The target is a lipoprotein with a Yx(FWY)xxD motif, from Alphaproteobacteria.

Target sequence: MIKTFLLANLLLISAAPLANAAEDAGGAIKEVETAKGDVLADAKGMTLYTFDKDKNGEPACYDACARKWPPLLAAKGAEASGEFTLVKRHDGTLQWAHEGMPLYLFQNDAKPGDITGDGFGGVWHVAKD

Starting minibinder: PPPPTEEELFEYYREKFREAVEEVKELIRQGASPEEIMELIMEHVDDMDADEIFYFMELLKEP

Backbone model:
Amino acid sequence: MIKTFLLANLLLISAAPLANAAEDAGGAIKEVETAKGDVLADAKGMTLYTFDKDKNGEPACYDACARKWPPLLAAKGAEASGEFTLVKRHDGTLQWAHEGMPLYLFQNDAKPGDITGDGFGGVWHVAKD
Amino acid sequence: PPPPTEEELFEYYREKFREAVEEVKELIRQGASPEEIMELIMEHVDDMDADEIFYFMELLKEP
Repeated sequence: MIKTFLLANLLLISAAPLANAAEDAGGAIKEVETAKGDVLADAKGMTLYTFDKDKNGEPACYDACARKWPPLLAAKGAEASGEFTLVKRHDGTLQWAHEGMPLYLFQNDAKPGDITGDGFGGVWHVAKD
Repeated sequence: PPPPTEEELFEYYREKFREAVEEVKELIRQGASPEEIMELIMEHVDDMDADEIFYFMELLKEP
């Protein structure tokens, strides 16, 4: 009974780190409250987006598209964490993905909590956990 | 050969999407609902790749 109780406490401690920003892609991604509910954001609180044309999780947004929608690039040495994985771009840089969908910023968002890219062209969507 | 400049790509896509862009802009001028405008945009976007979508949506912002 005492041993089982200690194991249950360890499991609760393990679950708590998954809720921390440090475990959400090593602090690169966090959940933030916005006018459209809770959304994924970068470390600065800038809203993240997914792109419907990223077929099978392959990034399709490059060049001028990527200047408007900067990919959320992983820091050197970043490791996958839970629902957050890494996808290689054509230039060899790594982009964060959530549930297999590559993540992007939006150039026209001016401040944390802006979600001005949601629904753009019907194919850009705010990323939600 | 060197890749096209962004300005050359804009001119290429301005010509390619001239009728589609005018169709959407006319719907906007007629005071169509946001839902109707989005439906028309999505009809055009359905067969576009990422580059085409980017330039199409930028062209919609032009006067």

All structures and binding outcomes here are computed predictions, untested by experiment.

The first mutant is L9K/M38Q. Binder Leu9 has no steady contact, and Met38 only grazes the target's Gly119, Gly121 and Gly122. Once these substitutions are made, the binder is predicted to grip far more tightly than the starting design. Lys9 forms a salt bridge with target Asp63, and Gln38 hydrogen-bonds to the backbone of target Gly119. Glycine loops leave their backbone accessible, which probably suits an amide, though either substitution could explain the gain. This mutant becomes the template.

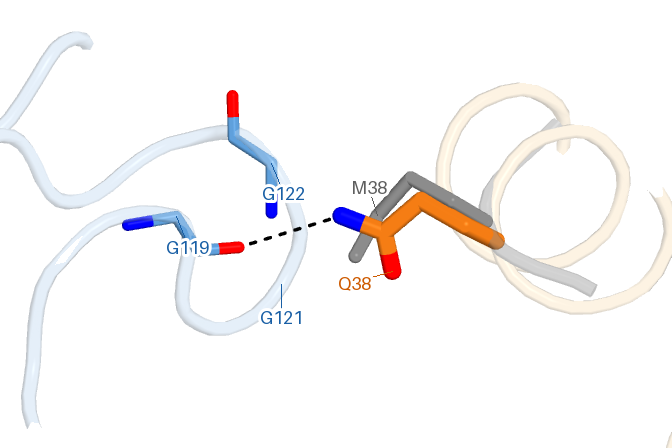
M38Q beside target Gly119, Gly121 and Gly122, with the old side chain gray, the new one orange and target residues blue. Throughout, dashed lines are the polar contacts of just the one model drawn; the text goes by what most predictions agree on, which may be fewer bonds.

Next is M42Y/A50W. Binder Met42 rests on target Gly122, and Ala50 on target Phe51 and Ala60. Predicted affinity, with the template as reference, decreases sharply. No reliable pose emerges, possibly because tryptophan cannot fit where a methyl group sat. The template stays.

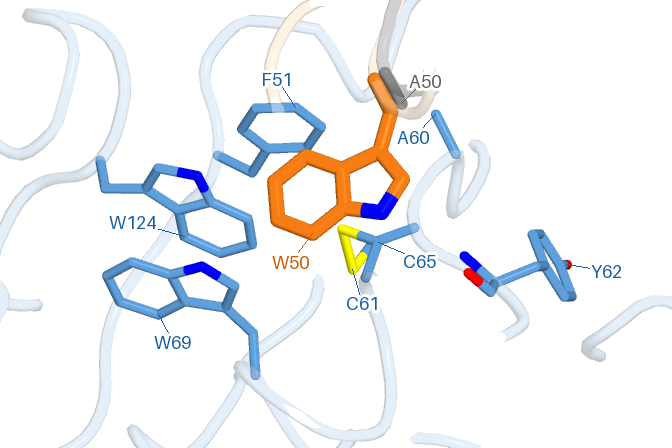
A50W laid onto the template's pose, near target Phe51, Ala60 and Trp69.

V45L/A50R changes Ala50 again, along with binder Val45, which touches target Val123 and hydrogen-bonds through its backbone to target Lys53. This mutant probably binds much worse and is dropped. Its placement is uncertain, but a long, charged arginine seems ill suited to alanine's nonpolar niche.

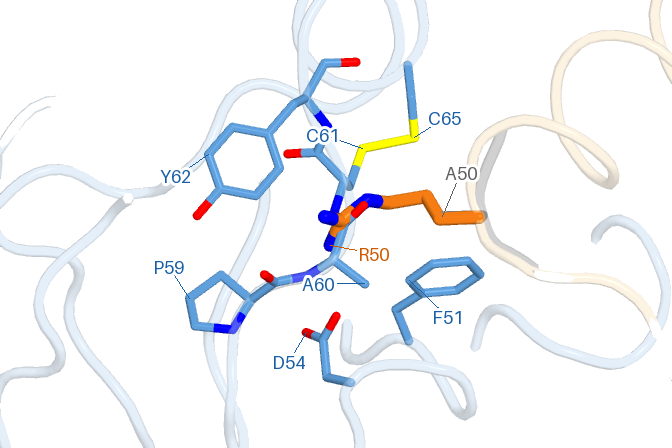
A50R laid onto the template's pose, near target Phe51, Asp54 and Ala60.

I53F/F54Y alters neighbors in the binder's third helix. Ile53 contacts the target's Phe51, Lys53 and Val123, while Phe54 lies against its Ala64, Cys65 and Lys68. With these substitutions, the modelled complex seems far more loosely bound. No convincing pose is found. Both side chains grow, which may crowd a close fit, and neither is kept.

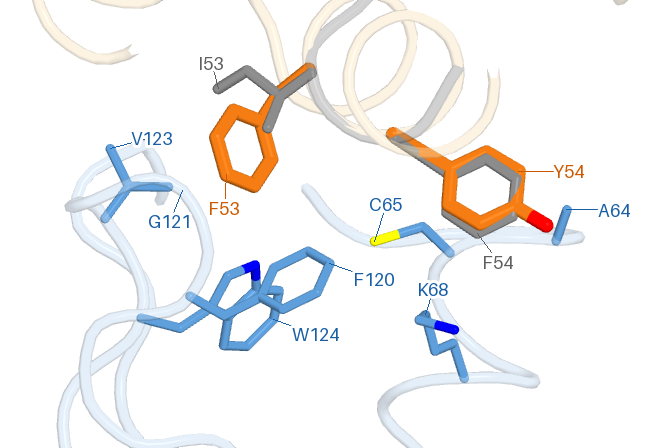
I53F/F54Y laid onto the template's pose, near target Ala64, Cys65, Lys68 and Val123.

F54K/M57L replaces the same phenylalanine and binder Met57, which lies on target Phe120 and Gly121. In this binder, the pair greatly reduces predicted binding and is discarded. The pose is unresolved, though trading a nonpolar ring for a positive charge beside target Lys68 is a plausible cause.

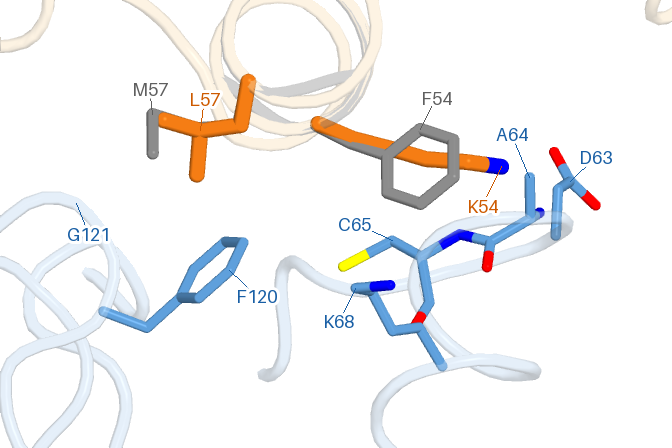
F54K/M57L laid onto the template's pose, near target Lys68, Phe120 and Gly121.

In E19P/D46E/K61E, binder Glu19 has no steady contact, Asp46 makes a backbone hydrogen bond to target Lys53, and Lys61 sits near the like-charged target Lys68. Once these changes are made, the binder is expected to grip more tightly than the template. Glu61 forms a salt bridge with that lysine and leans on target Phe120, while Pro19 stays off the interface and Glu46 keeps the backbone bond. Turning repulsion into attraction is the likeliest reason, although it is not isolated. All three substitutions enter the template.

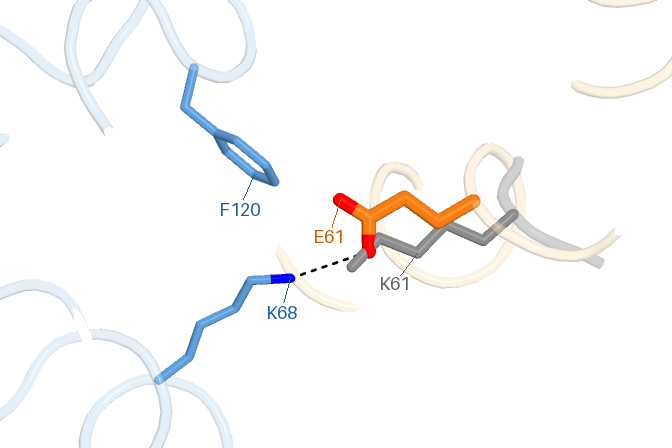
K61E beside target Lys68 and Phe120.

K9L/M42E/A50G follows. Binder Lys9 now only brushes target Asp63, while Met42 and Ala50 sit as before. Computed affinity relative to the template falls steeply. Glu42 still meets target Gly122, but Leu9 has no steady partner and Gly50 scarcely reaches target Phe51 and Ala60. Binder Glu61 loses its contacts, and binder Asp51 approaches the like-charged target Asp63. Glycine may leave a gap and loosen the helix. The template is unchanged.

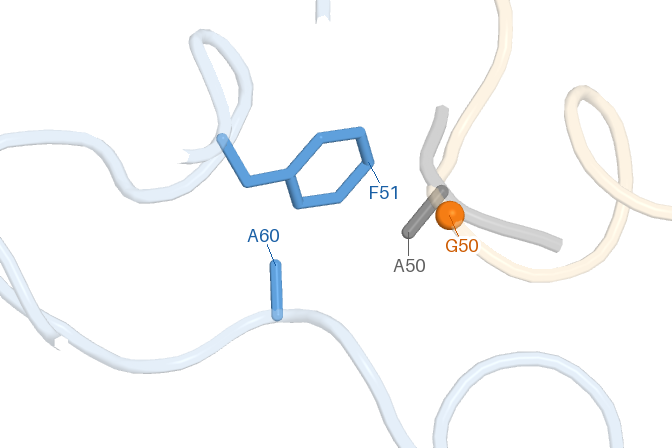
A50G beside target Phe51 and Ala60.

E6Y/F54M replaces Phe54 together with binder Glu6, which touches target Ala64 and forms a salt bridge with target Arg67. This mutant probably binds much worse and is set aside. Tyr6 finds no steady contact, Met54 misses target Cys65, and binder Glu61 again disengages. The missing charge pair and the less complete packing could both contribute.

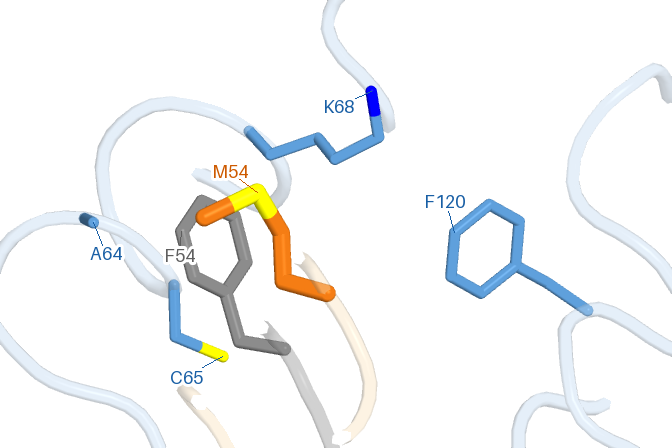
F54M beside target Ala64, Cys65, Lys68 and Phe120.

E6V/M57S changes that glutamate and the methionine lying on target Phe120 and Gly121. With this pair, the predicted complex seems much looser. Val6 hardly reaches target Arg67, and although Ser57 keeps methionine's partners, the pose shifts. Binder Gln38 switches from target Gly119 to Gly122, and binder Ile41 and Met42 leave the glycine loop. Serine may be too short to preserve the spacing. The template stands.

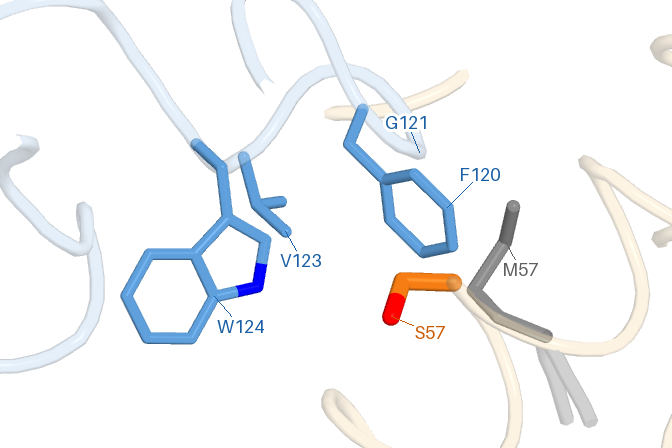
M57S beside target Phe120, Gly121 and Val123.

E6D/F54Y/M57F revisits the binder residues facing target Arg67, Cys65 and Phe120, respectively. In this binder, the combination strongly reduces modelled binding and is not kept. Each new residue retains its main partners, and binder Lys9 regains its salt bridge. However, binder Gln38, Ile41 and Val45 lose contacts with target Gly119, Gly121 and Val123. The bulkier rings may prop the second helix away from that loop.

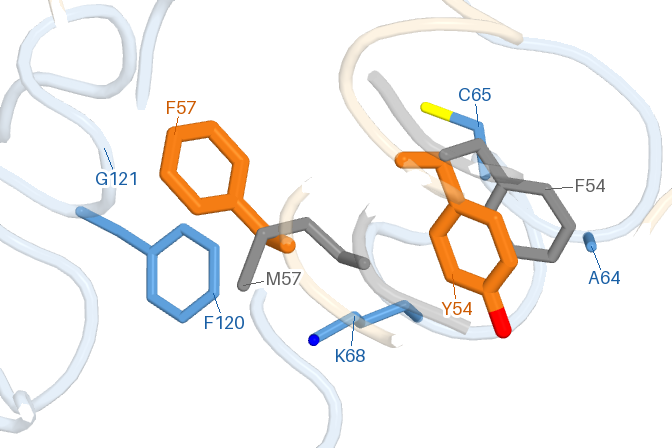
F54Y/M57F beside target Cys65, Lys68, Phe120 and Gly121.

E6H/I41L alters the binder's partner for target Arg67, plus Ile41, which rests on target Gly121. Once it is made, the binder is predicted to grip more loosely than the template, which remains. His6 touches target Ala64 but forms no salt bridge. Leu41 keeps the glycine contact, yet binder Gln38 loses its hydrogen bond, and binder Val45 and Ile53 part from target Val123 and Phe51. Both charge and side-chain shape may matter.

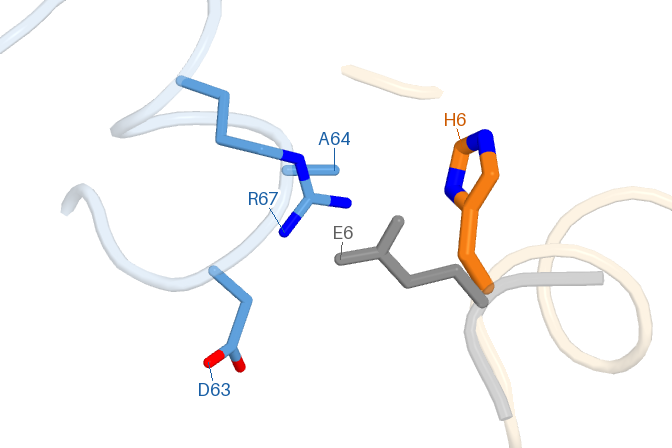
E6H beside target Asp63, Ala64 and Arg67.

I41Q/D47E/E61M changes the same isoleucine, binder Asp47, which grazes target Lys53, and binder Glu61, which pairs with target Lys68. Expected affinity decreases relative to the template, so the mutant is dropped. Gln41 and Glu47 make no steady contact, and Met61 keeps only target Phe120. Binder Gln38, Val45 and Ile53 slip as in the previous mutant, suggesting that Ile41 helps seat its neighbors. The lost salt bridge may add to the cost.

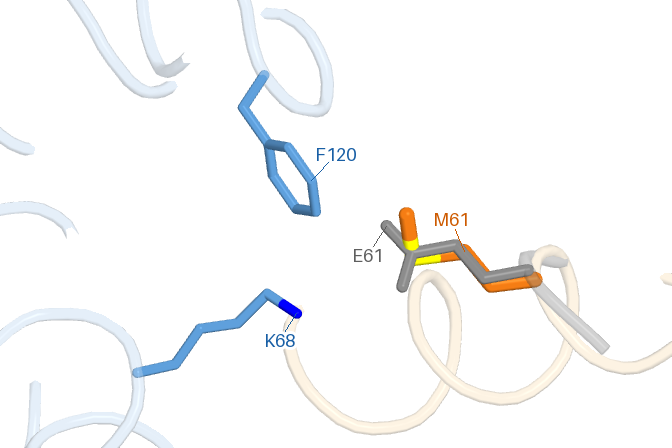
E61M beside target Lys68 and Phe120.

In E46V/A50E, binder Glu46 offers its backbone to target Lys53, and Ala50 nestles against target Phe51 and Ala60. The mutant probably binds far worse and is not carried forward. It has no dependable pose. Pushing a carboxylate into alanine's small nonpolar space is a likely difficulty.

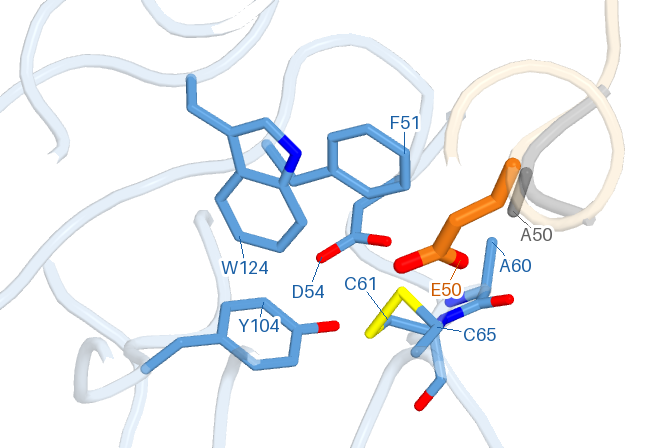
A50E laid onto the template's pose, near target Phe51, Asp54 and Ala60.

A50Y/Y55R replaces that alanine and binder Tyr55, which skims target Ala64. With these substitutions, the computed complex seems much more loosely bound, and the template is retained. The binder cannot be placed with confidence, consistent with too little room for a ring at position 50.

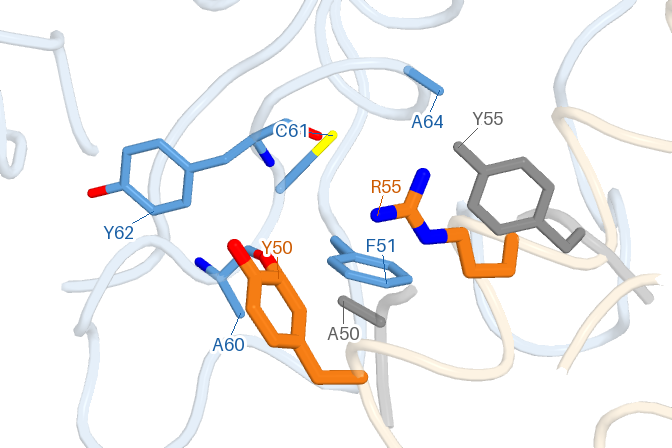
A50Y/Y55R beside target Phe51, Ala60 and Ala64.

I41F/F54D/Y55F changes the binder's Ile41, on target Gly121, and its Phe54 and Tyr55, near target Ala64. In this binder, the set severely reduces predicted binding and is discarded. No clear pose results. Aspartate presumably cannot supply the ring's nonpolar surface, even with target Lys68 nearby.

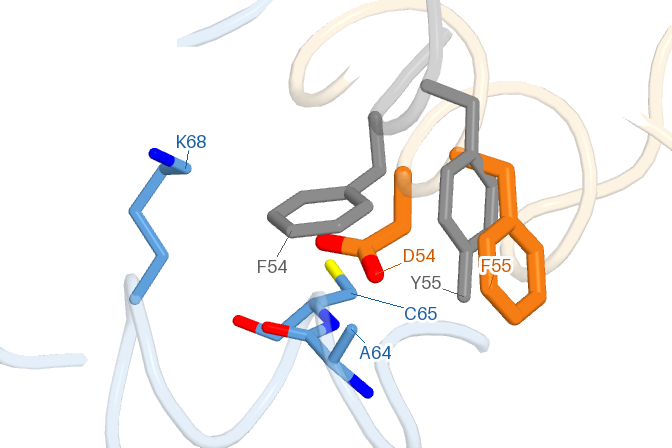
F54D/Y55F beside target Ala64, Cys65 and Lys68.

I41L/E46D/M57Q alters binder residues that meet target Gly121, Lys53 and Phe120, respectively. Once it is made, the binder is expected to grip far more loosely than the template. Asp46 keeps the backbone bond, but Leu41 only grazes target Gly121, and Gln57 leaves that glycine, contacting target Lys68 and Phe120. Weaker packing on the glycine loop may be responsible. The template stays.

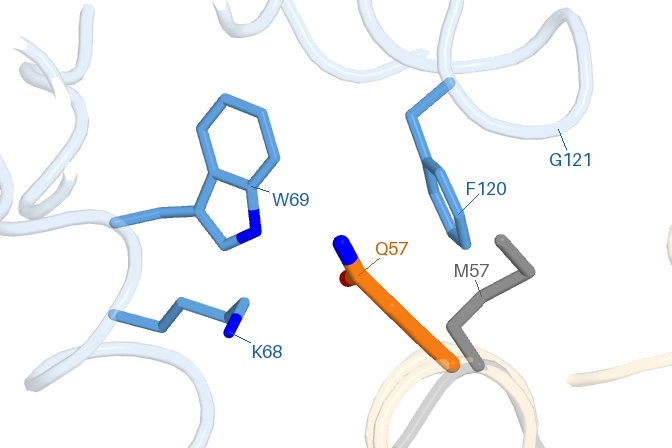
M57Q beside target Lys68, Phe120 and Gly121.

The best design overall carries L9K/E19P/M38Q/D46E/K61E. It has a confidently modelled interface and is predicted to bind far better than the starting design.

Final sequence: PPPPTEEEKFEYYREKFRPAVEEVKELIRQGASPEEIQELIMEHVEDMDADEIFYFMELLEEP

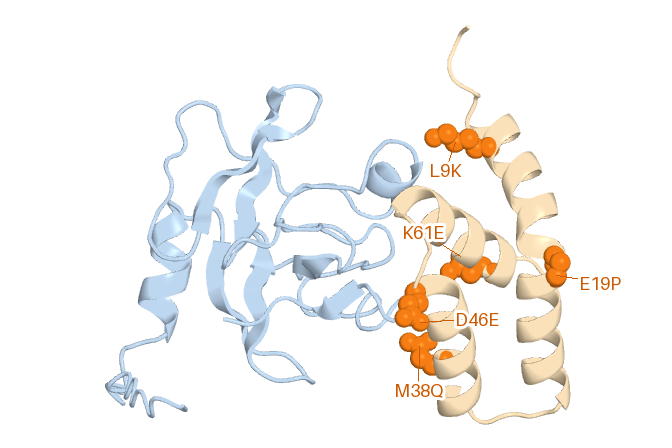
The final complex, with the target pale blue, the binder pale orange and side chains that differ from the start as orange spheres.

The predictions favor a closely fitted nonpolar core on the binder: a small Ala50 against target Phe51 and Ala60, Ile53 by target Phe51 and Val123, an aromatic Phe54 on target Ala64, Cys65 and Lys68, and a flexible Met57 on target Phe120 and Gly121. Along the target's glycine loop, they favor the binder's Ile41, Met42 and Val45 for packing and an amide at 38 to bond with the backbone. Binder positions 45, 46 and 48 hold target Lys53 through their own backbone. At the rim, the preference is for glutamates, at binder position 6 for target Arg67 and at 58 and 61 for target Lys68.

The predictions disfavor bulk, charge or glycine at binder position 50, a positive charge facing target Lys68, and even conservative replacements of binder Glu6, Ile41, Phe54 or Met57. Every mutant combines substitutions, so these preferences for individual positions remain inferences.